The target is the heat shock protein HspQ from Alphaproteobacteria: MQFSETKFYIGQIINHKRFNYRGVIIDVDLSYSGTEEWYLKMAKSKPSKEQPWYYVIVNNSEIETYVAESNINIDRTGLPINHPQIYTYFDDLTSEGYILKNNNLT

The starting nanobody, numbered sequentially along its chain, is: QVQLQESGGGLVQAGGSLRLSCAASGGTSSIFMTAWFRQAPGKAREFAAGISFNGGYIDYEDSVKGRFTISRDNAKNTMYLQMNSLKPEDTAVYYCAAAKSLYAFGVTGEEDYDYWGKGTQVTVSS

Here is the predicted structure of the unmutated complex.
């Protein structure tokens, strides 16, 4: 039985601890849901599968990532995210992060 | 369709300096990571230095720390390797590599990189 409370939420701006990029969370899995092949190709640290994993669109890029909760922190800058898909997911930036487009605030 | 072209290699005396360039073209907007690998005669190709697309992550192999400096010029899609205090053991073919995948946590293995240049020879004479 592995329930995780998530530390972060959809629309929250985060910083990746290792690569020092900013991004905004667009979706979350409560545990790792990728393939075993992909996981085994991960760095030697191999973050636990039994934690939340987040889909993130990356600031100043066209990039999307899939990252373990243990590898990210809350963004401390408060600056907007520049990504061509930002309007696909979100409306405006608030003190709590981005708000999901079309009232889907869940 | 990412294409990588190295330049700046050559012959230099020990203690000298060289600056390598890696120009990237085609499909470059999704490149997450770029790196230099080198292959000395009779040895496997090994990681030398790497830099993320935004410069926020930089890593060096221990043997080059303090002597080599990696950098990027984002406007030109070009990565550089400044090599100072060169030693004969730095003699190798230097390869530029790039990765578009962000799902790999490794950045020092050949398998972590999707695109490769043809290499440029660096020869350090004693």
């Amino acid at each position: 039985m592995q329930f995780s409370e998530t530390k972060f939420y959809i629309g929250q701006i985060i910083n990746h601890k290792r690569f020092n990029y900013r991004g905004v969370i667009i979706d979350v899995d409560l545990s790792y849901s990728g393939t075993e092949e992909w996981y085994l190709k991960m760095a030697k640290s191999k973050p636990s599968k039994e934690q939340p994993w987040y889909y993130v669109i990356v600031n100043n890029s066209e990039i999307e990532t899939y990252v373990a909760e243990s590898n990210i922190n809350i963004d401390r800058t408060g600056l907007p995210i520049n990504h061509p898909q930002i309007y696909t997911y979100f409306d405006d930036l608030t003190s709590e992060g981005y708000i999901l487009k079309n009232n889907n605030l869940t | 369709q990412v294409q990588l072209q190295e330049s700046g290699g050559g012959l230099v005396q020990a203690g000298g300096s060289l600056r390598l360039s890696c120009a990237a073209s085609g499909g470059t907007s999704s490149i997450f990571m770029t790196a230099w690998f080198r292959q000395a005669p009779g040895k496997a190709r090994e990681f030398a230095a790497g830099i993320s697309f935004n410069g926020g992550y930089i890593d060096y192999e221990d043997s080059v720390k303090g002597r080599f400096t990696i950098s990027r010029d984002n406007a030109k899609n070009t990565m550089y390797l400044q090599m100072n205090s060169l030693k004969p053991e730095d003699t190798a073919v230097y390869y530029c590599a790039a990765a578009k995948s962000l799902y790999a946590f490794g950045v020092t293995g050949e398998e972590d990189y999707d695109y490769w240049g043809k290499g440029t020879q660096v020869t350090v004479s004693s």

Every structure and binding effect described here is inferred by computation, not observed in an experiment.

## A position in each loop

What happens if the nanobody takes Phe32 to Val, Gly56 to Val and Phe105 to Arg? Predicted binding is much weaker, so the starting design remains the parent sequence. In it, Phe32 of CDR1 lies against the target's Phe19, Tyr21 and Ile63, while the backbones of Gly56 in CDR2 and Phe105 in CDR3 hydrogen-bond to the target's Asn20 and Arg18, respectively. The mutant has no reliable placement on HspQ, so its contacts cannot be compared.

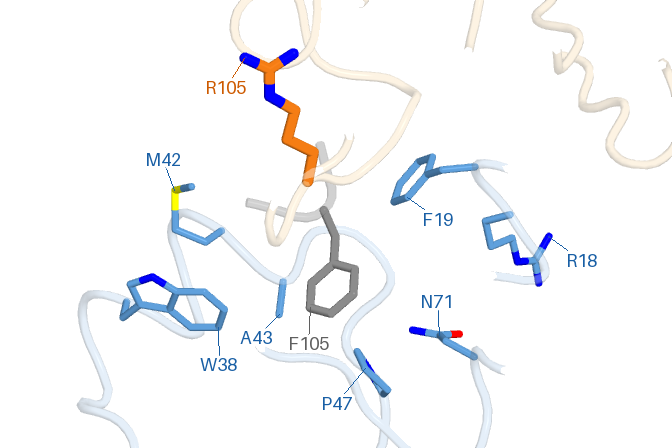
Phe105 to Arg near the target's Arg18, Phe19 and Met42, with the old side chain gray, the new one orange and target residues blue. Only one of the repeated predictions is pictured each time, with dashes for its possible hydrogen bonds; a bond that most other predictions lack is treated as absent in the text.

## Positions 53 and 112

How does Phe53 to Val fare alongside Asp112 to Glu? The pair is expected to reduce affinity sharply and is dropped. Phe53 in CDR2 rests on the target's Tyr21 and Val58, whereas Asp112 in CDR3 only grazes its Lys41. No dependable complex emerges. Valine may be too short to replace the ring, though the two substitutions cannot be separated.

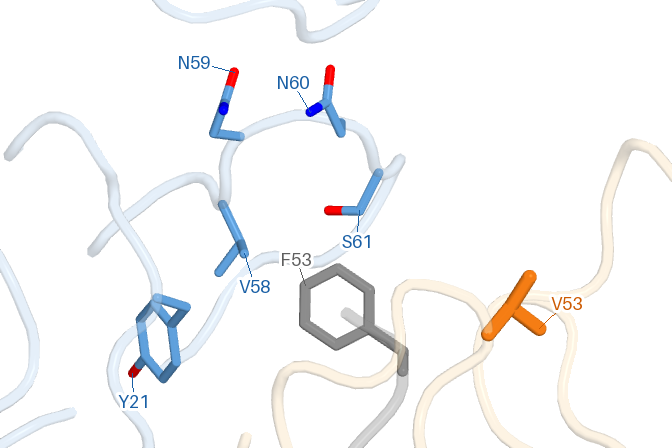
Phe53 to Val beside the target's Tyr21, Val58 and Asn60.

## Hydroxyls and branched chains

What about Ile31 to Val, Phe32 to Tyr, Phe53 to Tyr and Phe105 to Ile? This mutant underperforms badly in silico, leaving the parent sequence in place. Ile31 merely brushes the target's Ile63, but Phe32 and Phe53 both lean on its Tyr21. Tyrosine keeps each ring while adding a hydroxyl that is costly to bury without a partner. That is only a possible cause, since the mutant's position is uncertain.

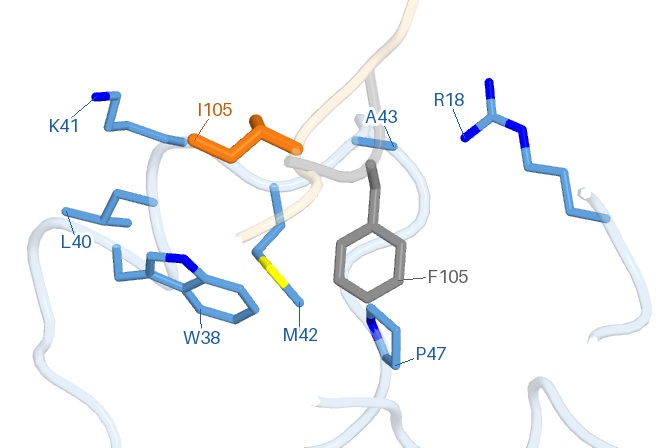
Phe105 to Ile, overlaid on the parent complex, near the target's Arg18, Trp38 and Met42.

## Neighbors in CDR3

What follows from Gly106 to Leu with Val107 to Ala? Together they are predicted to weaken binding greatly, and neither is kept. Gly106 lightly touches the target's Met42 and Ala43, and Val107 sits against its Phe19. Leucine could crowd the loop while alanine gives up nonpolar surface, but there is no trustworthy model to show either effect.

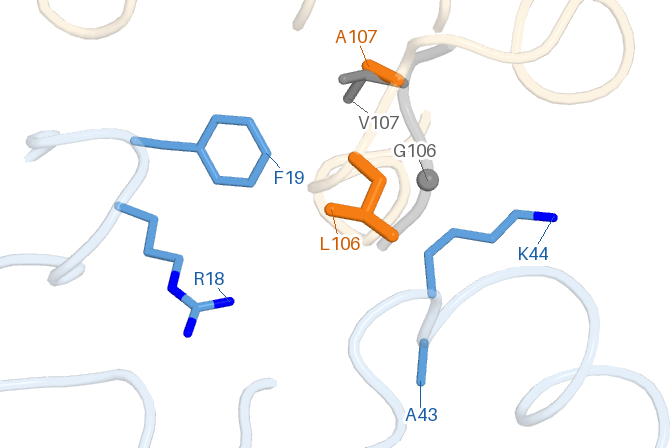
Gly106 to Leu and Val107 to Ala near the target's Phe19, Ala43 and Lys44.

## Three nonpolar replacements

Where do Phe32 to Met, Gly106 to Trp and Val107 to Leu lead? They are expected to hurt considerably, so the parent sequence stands. Phe32 and Val107 both contact the target's Phe19, and their replacements stay hydrophobic but differ in shape. The mutant finds no convincing fit. Both substitutions tried at 106 add bulk, so limited room there is one possibility.

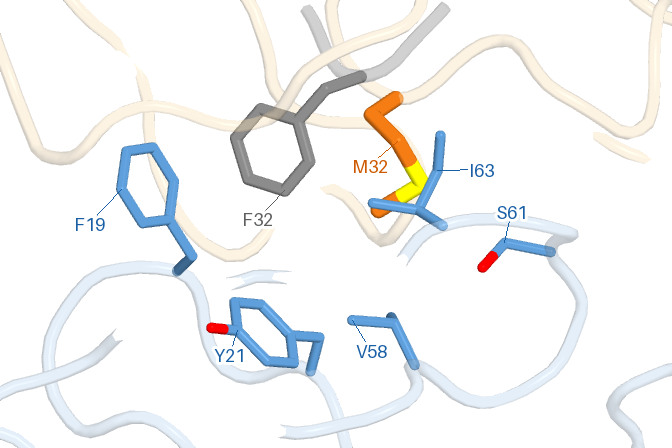
Phe32 to Met among the target's Phe19, Tyr21 and Ile63.

## Positions 32 and 52

How does the nanobody respond to Phe32 to Ile and Ser52 to Glu? Its predicted binding becomes far weaker, and the mutant is set aside. Ser52 in CDR2 just reaches the target's Phe19, on which Phe32 also rests. Removing a ring and introducing a charge could each disturb this nonpolar patch, although the new complex is too uncertain to tell.

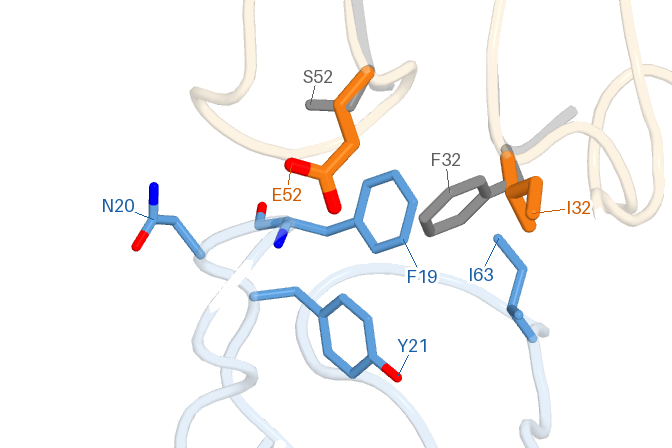
Phe32 to Ile and Ser52 to Glu, superimposed on the parent complex, by the target's Phe19 and Tyr21.

## Positions 105 and 112

What do Phe105 to Tyr and Asp112 to Gly do? The combination is expected to reduce affinity severely and goes no further. Phe105 bonds to the target's Arg18 through backbone atoms that tyrosine also has, and Asp112 hardly meets the target. These contacts do not explain why the mutant lacks a credible binding mode.

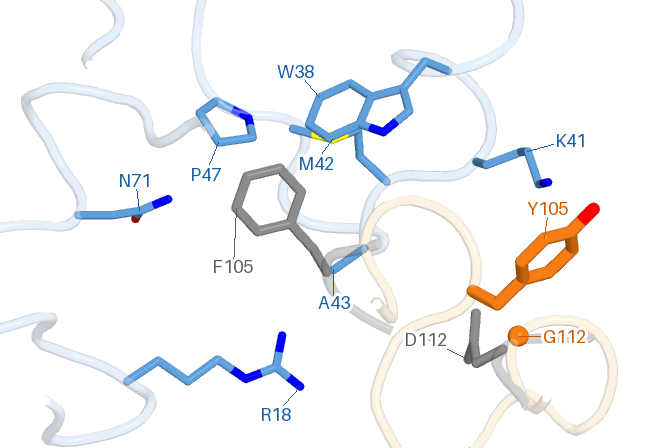
Phe105 to Tyr and Asp112 to Gly, placed on the parent complex, near the target's Arg18, Lys41 and Met42.

## Charges and methionines

Suppose we combine Ser29 to Arg, Tyr57 to Met, Tyr103 to Met and Val107 to Asp: what then? The mutant underperforms by a wide margin in silico and is discarded. In the parent sequence, Ser29 hydrogen-bonds to the target's Glu62, Tyr57 covers its Arg18 and Phe19, and Tyr103 meets its Trp38 and Tyr66. The mutant, whose placement is unresolved, loses both rings and puts a charge where Val107 touched the target's Phe19. No single substitution can be blamed.

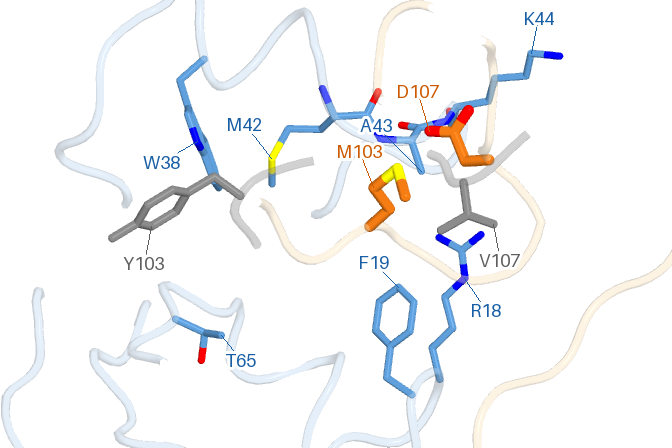
Tyr103 to Met and Val107 to Asp, overlaid on the parent complex, near the target's Phe19, Trp38 and Met42.

## Positions 29, 103 and 105

What is the effect of Ser29 to Leu, Tyr103 to Phe and Phe105 to Ile? They are predicted to weaken binding substantially, so the parent sequence is unchanged. Leucine cannot reproduce the serine's hydrogen bond to the target's Glu62, and phenylalanine removes a hydroxyl from the ring beside its Trp38 and Tyr66. Lost polar groups might matter, but no reliable structure supports that reading.

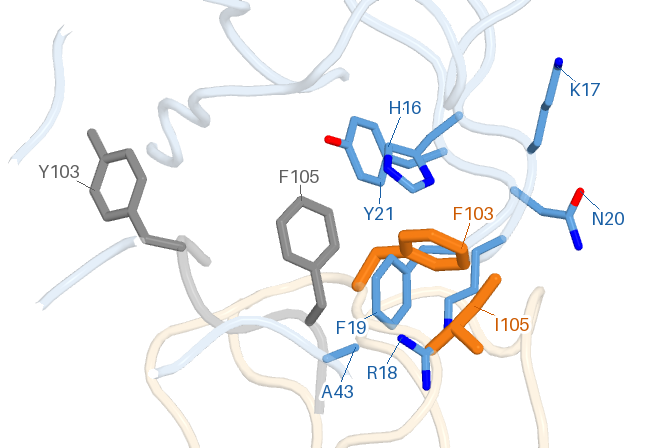
Phe105 to Ile and Tyr103 to Phe, superimposed on the parent complex, with the target's Arg18, Phe19 and Ala43.

## Small polar side chains

How do Tyr103 to Asn and Asp112 to Ser perform? Predicted binding is much weaker, and both are left behind. Asparagine offers little of the broad surface that Tyr103 lays against the target's Trp38 and Tyr66, while serine removes a charge near its Lys41. Either could contribute to the mutant's lack of a well-defined fit.

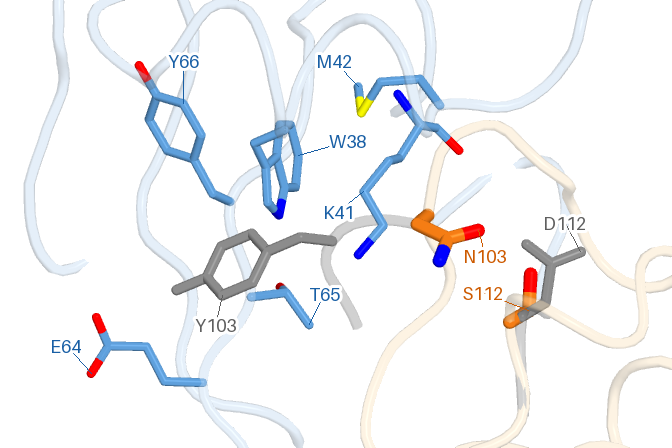
Tyr103 to Asn and Asp112 to Ser, placed on the parent complex, near the target's Trp38, Lys41 and Tyr66.

## Leucine and isoleucine

What comes of Phe32 to Ile, Phe53 to Leu and Leu102 to Ile? The set is expected to hurt a great deal and is not retained. Leu102 in CDR3 contacts the target's Ile63 and Thr65, and the two phenylalanines share its Tyr21. All three positions stay hydrophobic, yet the complex cannot be modelled with confidence, hinting that shape matters as well.

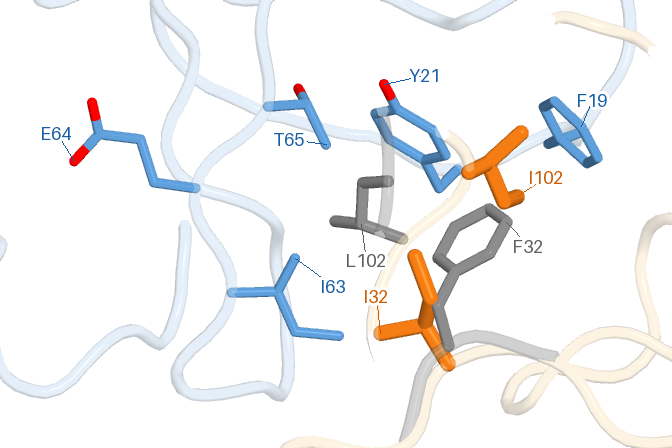
Phe32 to Ile and Leu102 to Ile, overlaid on the parent complex, beside the target's Tyr21, Ile63 and Thr65.

## Positions 29, 104 and 105

What happens with Ser29 to Arg, Ala104 to Gly and Phe105 to Asp? These are expected to enhance affinity, and the mutant becomes the parent sequence. Where serine made a hydrogen bond, Arg29 packs against the target's Glu62, forms a salt bridge with it and bonds to it backbone to backbone.

Ala104 only skimmed the target's Trp38 and Lys41, whereas Gly104 and Asp105 both hydrogen-bond through their backbones to the main chain of its Met42. Asp105 keeps the bond to the target's Arg18 and nestles against its Ala43, Lys44 and Ser45, bonding to the backbone of the last two and to the serine side chain. A short carboxylate is well suited to accepting hydrogen bonds from such a loop. The nanobody's Glu111 and Asp112 also gain salt bridges to the target's Lys44. Credit belongs to the set, especially as Arg29 appeared earlier in a mutant that fared poorly.

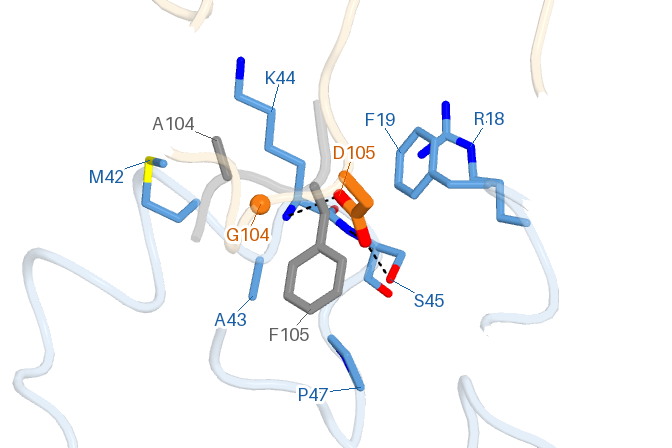
Phe105 to Asp and Ala104 to Gly beside the target's Met42, Lys44 and Ser45.

## Positions 52, 104 and 112

From here, what do Ser52 to Trp, Gly104 to Glu and Asp112 to Ala bring? The mutant strongly underperforms in silico, so the new parent sequence holds. Alanine cannot keep the salt bridge to the target's Lys44, glutamate may strain the backbone that bonds to its Met42, and tryptophan adds bulk near its Phe19. Without a dependable complex, these remain inferences.

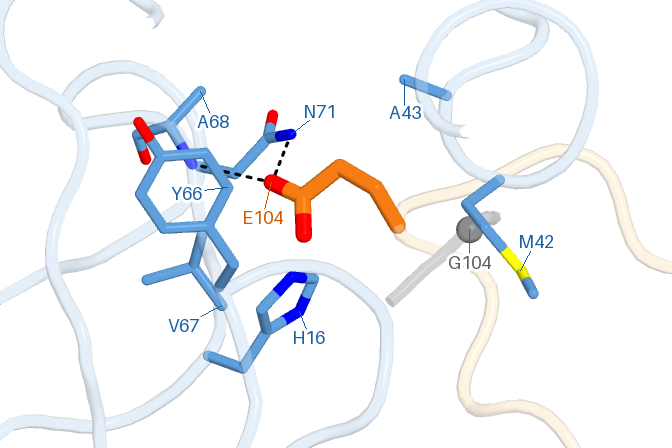
Gly104 to Glu near the target's Met42, Ala43 and Tyr66.

## Changes across the loops

How about Arg29 to Tyr, Phe53 to Met, Gly56 to Asn and Asp105 to Thr? Predicted binding is far weaker, and none is adopted. The mutant gives up the charge paired with the target's Glu62, the ring on its Tyr21 and the carboxylate beside its Ser45. Any of these losses might explain why its position on HspQ is uncertain.

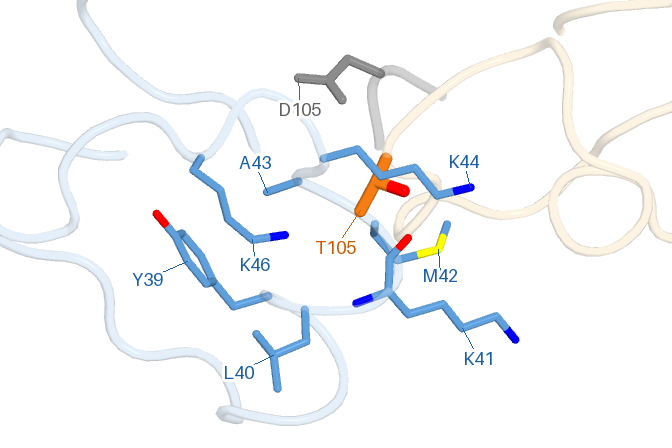
Asp105 to Thr, superimposed on the parent complex, near the target's Met42, Ala43 and Lys44.

## Adjacent pairs

What results from Arg29 to Phe, Ser30 to Ile, Gly104 to Leu and Asp105 to Glu? They are predicted to weaken binding markedly, and the parent sequence stays. Phenylalanine cannot form a salt bridge with the target's Glu62, which Ser30 only brushes. Glutamate preserves the charge at 105 but may overreach the target's Ser45, and leucine restricts the backbone at 104. No credible model distinguishes these effects.

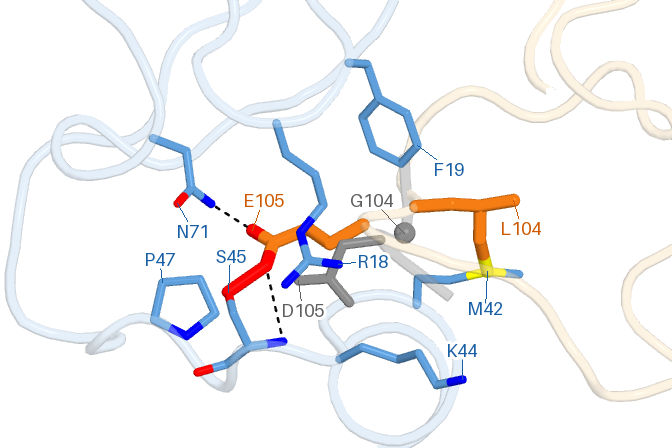
Asp105 to Glu and Gly104 to Leu near the target's Arg18, Met42 and Ser45.

## Positions 56, 101, 102 and 111

What if we make Gly56 to Lys, Ser101 to Gly, Leu102 to Gly and Glu111 to Asp? The mutant outperforms the parent sequence in silico and replaces it. Lys56 trades glycine's backbone hydrogen bond for packing against the target's Asn20. Ser101 had no steady contact, and Leu102 by now only grazed the target's Thr65. Both glycines lightly touch its Ile63 and Glu64, with Gly102 also skimming its Trp38 and Thr65.

Asp111 maintains the salt bridge to the target's Lys44, and the nanobody's Met33 gains contact with its Phe19. The glycines may let CDR3 settle more comfortably, but no substitution is tested alone.

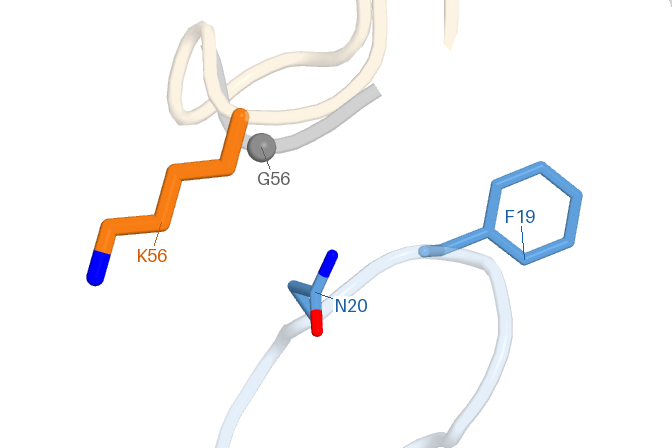
Gly56 to Lys beside the target's Phe19 and Asn20.

## Modest changes in size

How do Ser30 to Gly, Ile31 to Ala, Tyr103 to Phe and Val107 to Ile fare? They are expected to reduce affinity greatly and are not carried forward. Ser30 and Ile31 make only glancing contact around the target's Ile63, Tyr103 now rests on its Met42, and Val107 remains on its Phe19. These contacts offer no clear reason why such mild changes leave the mutant without a reliable fit.

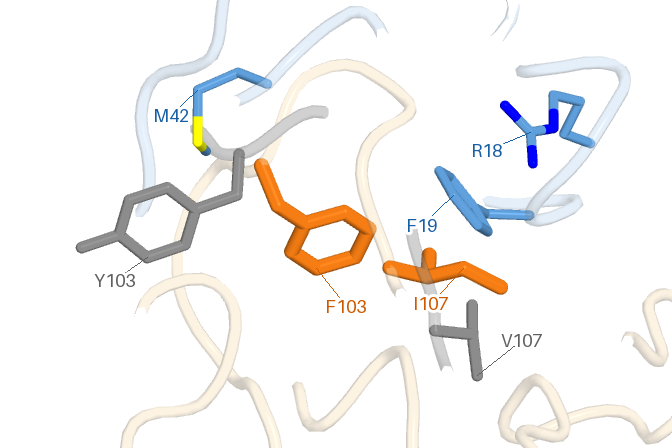
Tyr103 to Phe and Val107 to Ile near the target's Arg18, Phe19 and Met42.

## Positions 55 and 99

What about Gly55 to Ser with Ala99 to Gln? The pair is expected to help, giving a new parent sequence. Neither position, in CDR2 and CDR3 respectively, steadily contacts HspQ before or after, and the nanobody's Met33 loses its packing on the target's Phe19. The contacts do not account for the gain, which might arise from loop shape.

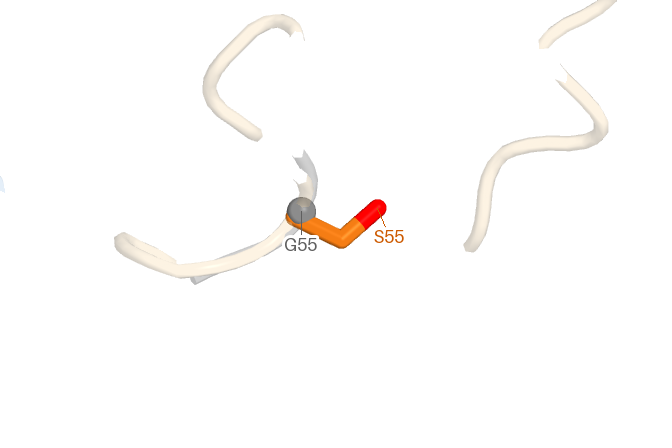
Gly55 to Ser, with no target residue close enough to be drawn.

## Revisiting starting residues

What happens on reverting Arg29 to Ser, Lys56 to Gly, Gly102 to Leu and Asp105 to Phe? Predicted binding is much weaker, so the parent sequence is retained. Ser29 still hydrogen-bonds to the target's Glu62 but lacks the salt bridge, and Gly56 and Leu102 make no steady contact. Phe105 keeps the packing on the target's Phe19 that Asp105 had acquired, but loses the bonds to its Arg18 and Ser45.

The nanobody also shifts. Its Phe53 leaves the target's Tyr21 and Val58, its Asn54 switches from the backbone of the target's Asn20 to that of Asn59, and its Ser55 picks up the target's Phe19 and Asn20. The reverted residues apparently matter, as a group, for holding the earlier orientation.

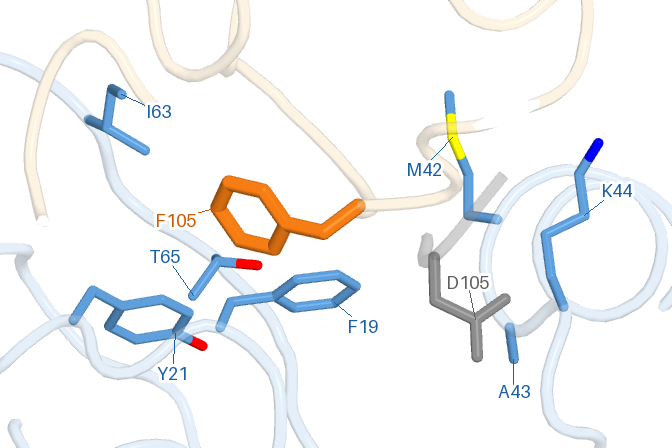
Asp105 to Phe near the target's Phe19, Met42 and Lys44.

## What HspQ asks of a binder

The best design is the parent sequence obtained with Gly55 to Ser and Ala99 to Gln, whose modelled interface is confident and whose predicted binding is far stronger than at the start: QVQLQESGGGLVQAGGSLRLSCAASGGTRSIFMTAWFRQAPGKAREFAAGISFNSKYIDYEDSVKGRFTISRDNAKNTMYLQMNSLKPEDTAVYYCAAQKGGYGDGVTGEDDYDYWGKGTQVTVSS

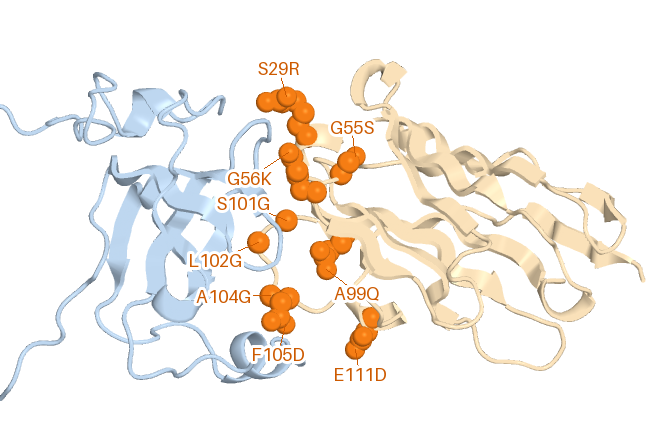
The final complex, with HspQ pale blue, the nanobody pale orange and side chains that differ from the start as orange spheres.

The predictions favor an aromatic and nonpolar core. The nanobody's Phe32 covers the target's Phe19, Tyr21 and Ile63, and its Phe53 covers the target's Tyr21, Val58 and Asn60. Its Tyr57 and Val107 also press on the target's Phe19, with Tyr57 hydrogen-bonding to the neighboring Arg18.

Around this core, they favor matched polar groups on the binder: positive Arg29 for the target's Glu62, short acidic Asp105 for its Ser45, and Asn54 and Lys56 at its Asn20. Glycines at binder positions 101, 102 and 104 accompany the predicted gains.

They argue against replacing the core residues, even conservatively, adding bulk at binder positions 52, 104 or 106, or removing the charges at 29 and 105. Because every mutant combines substitutions, these preferences are firmer as a pattern than at any single position.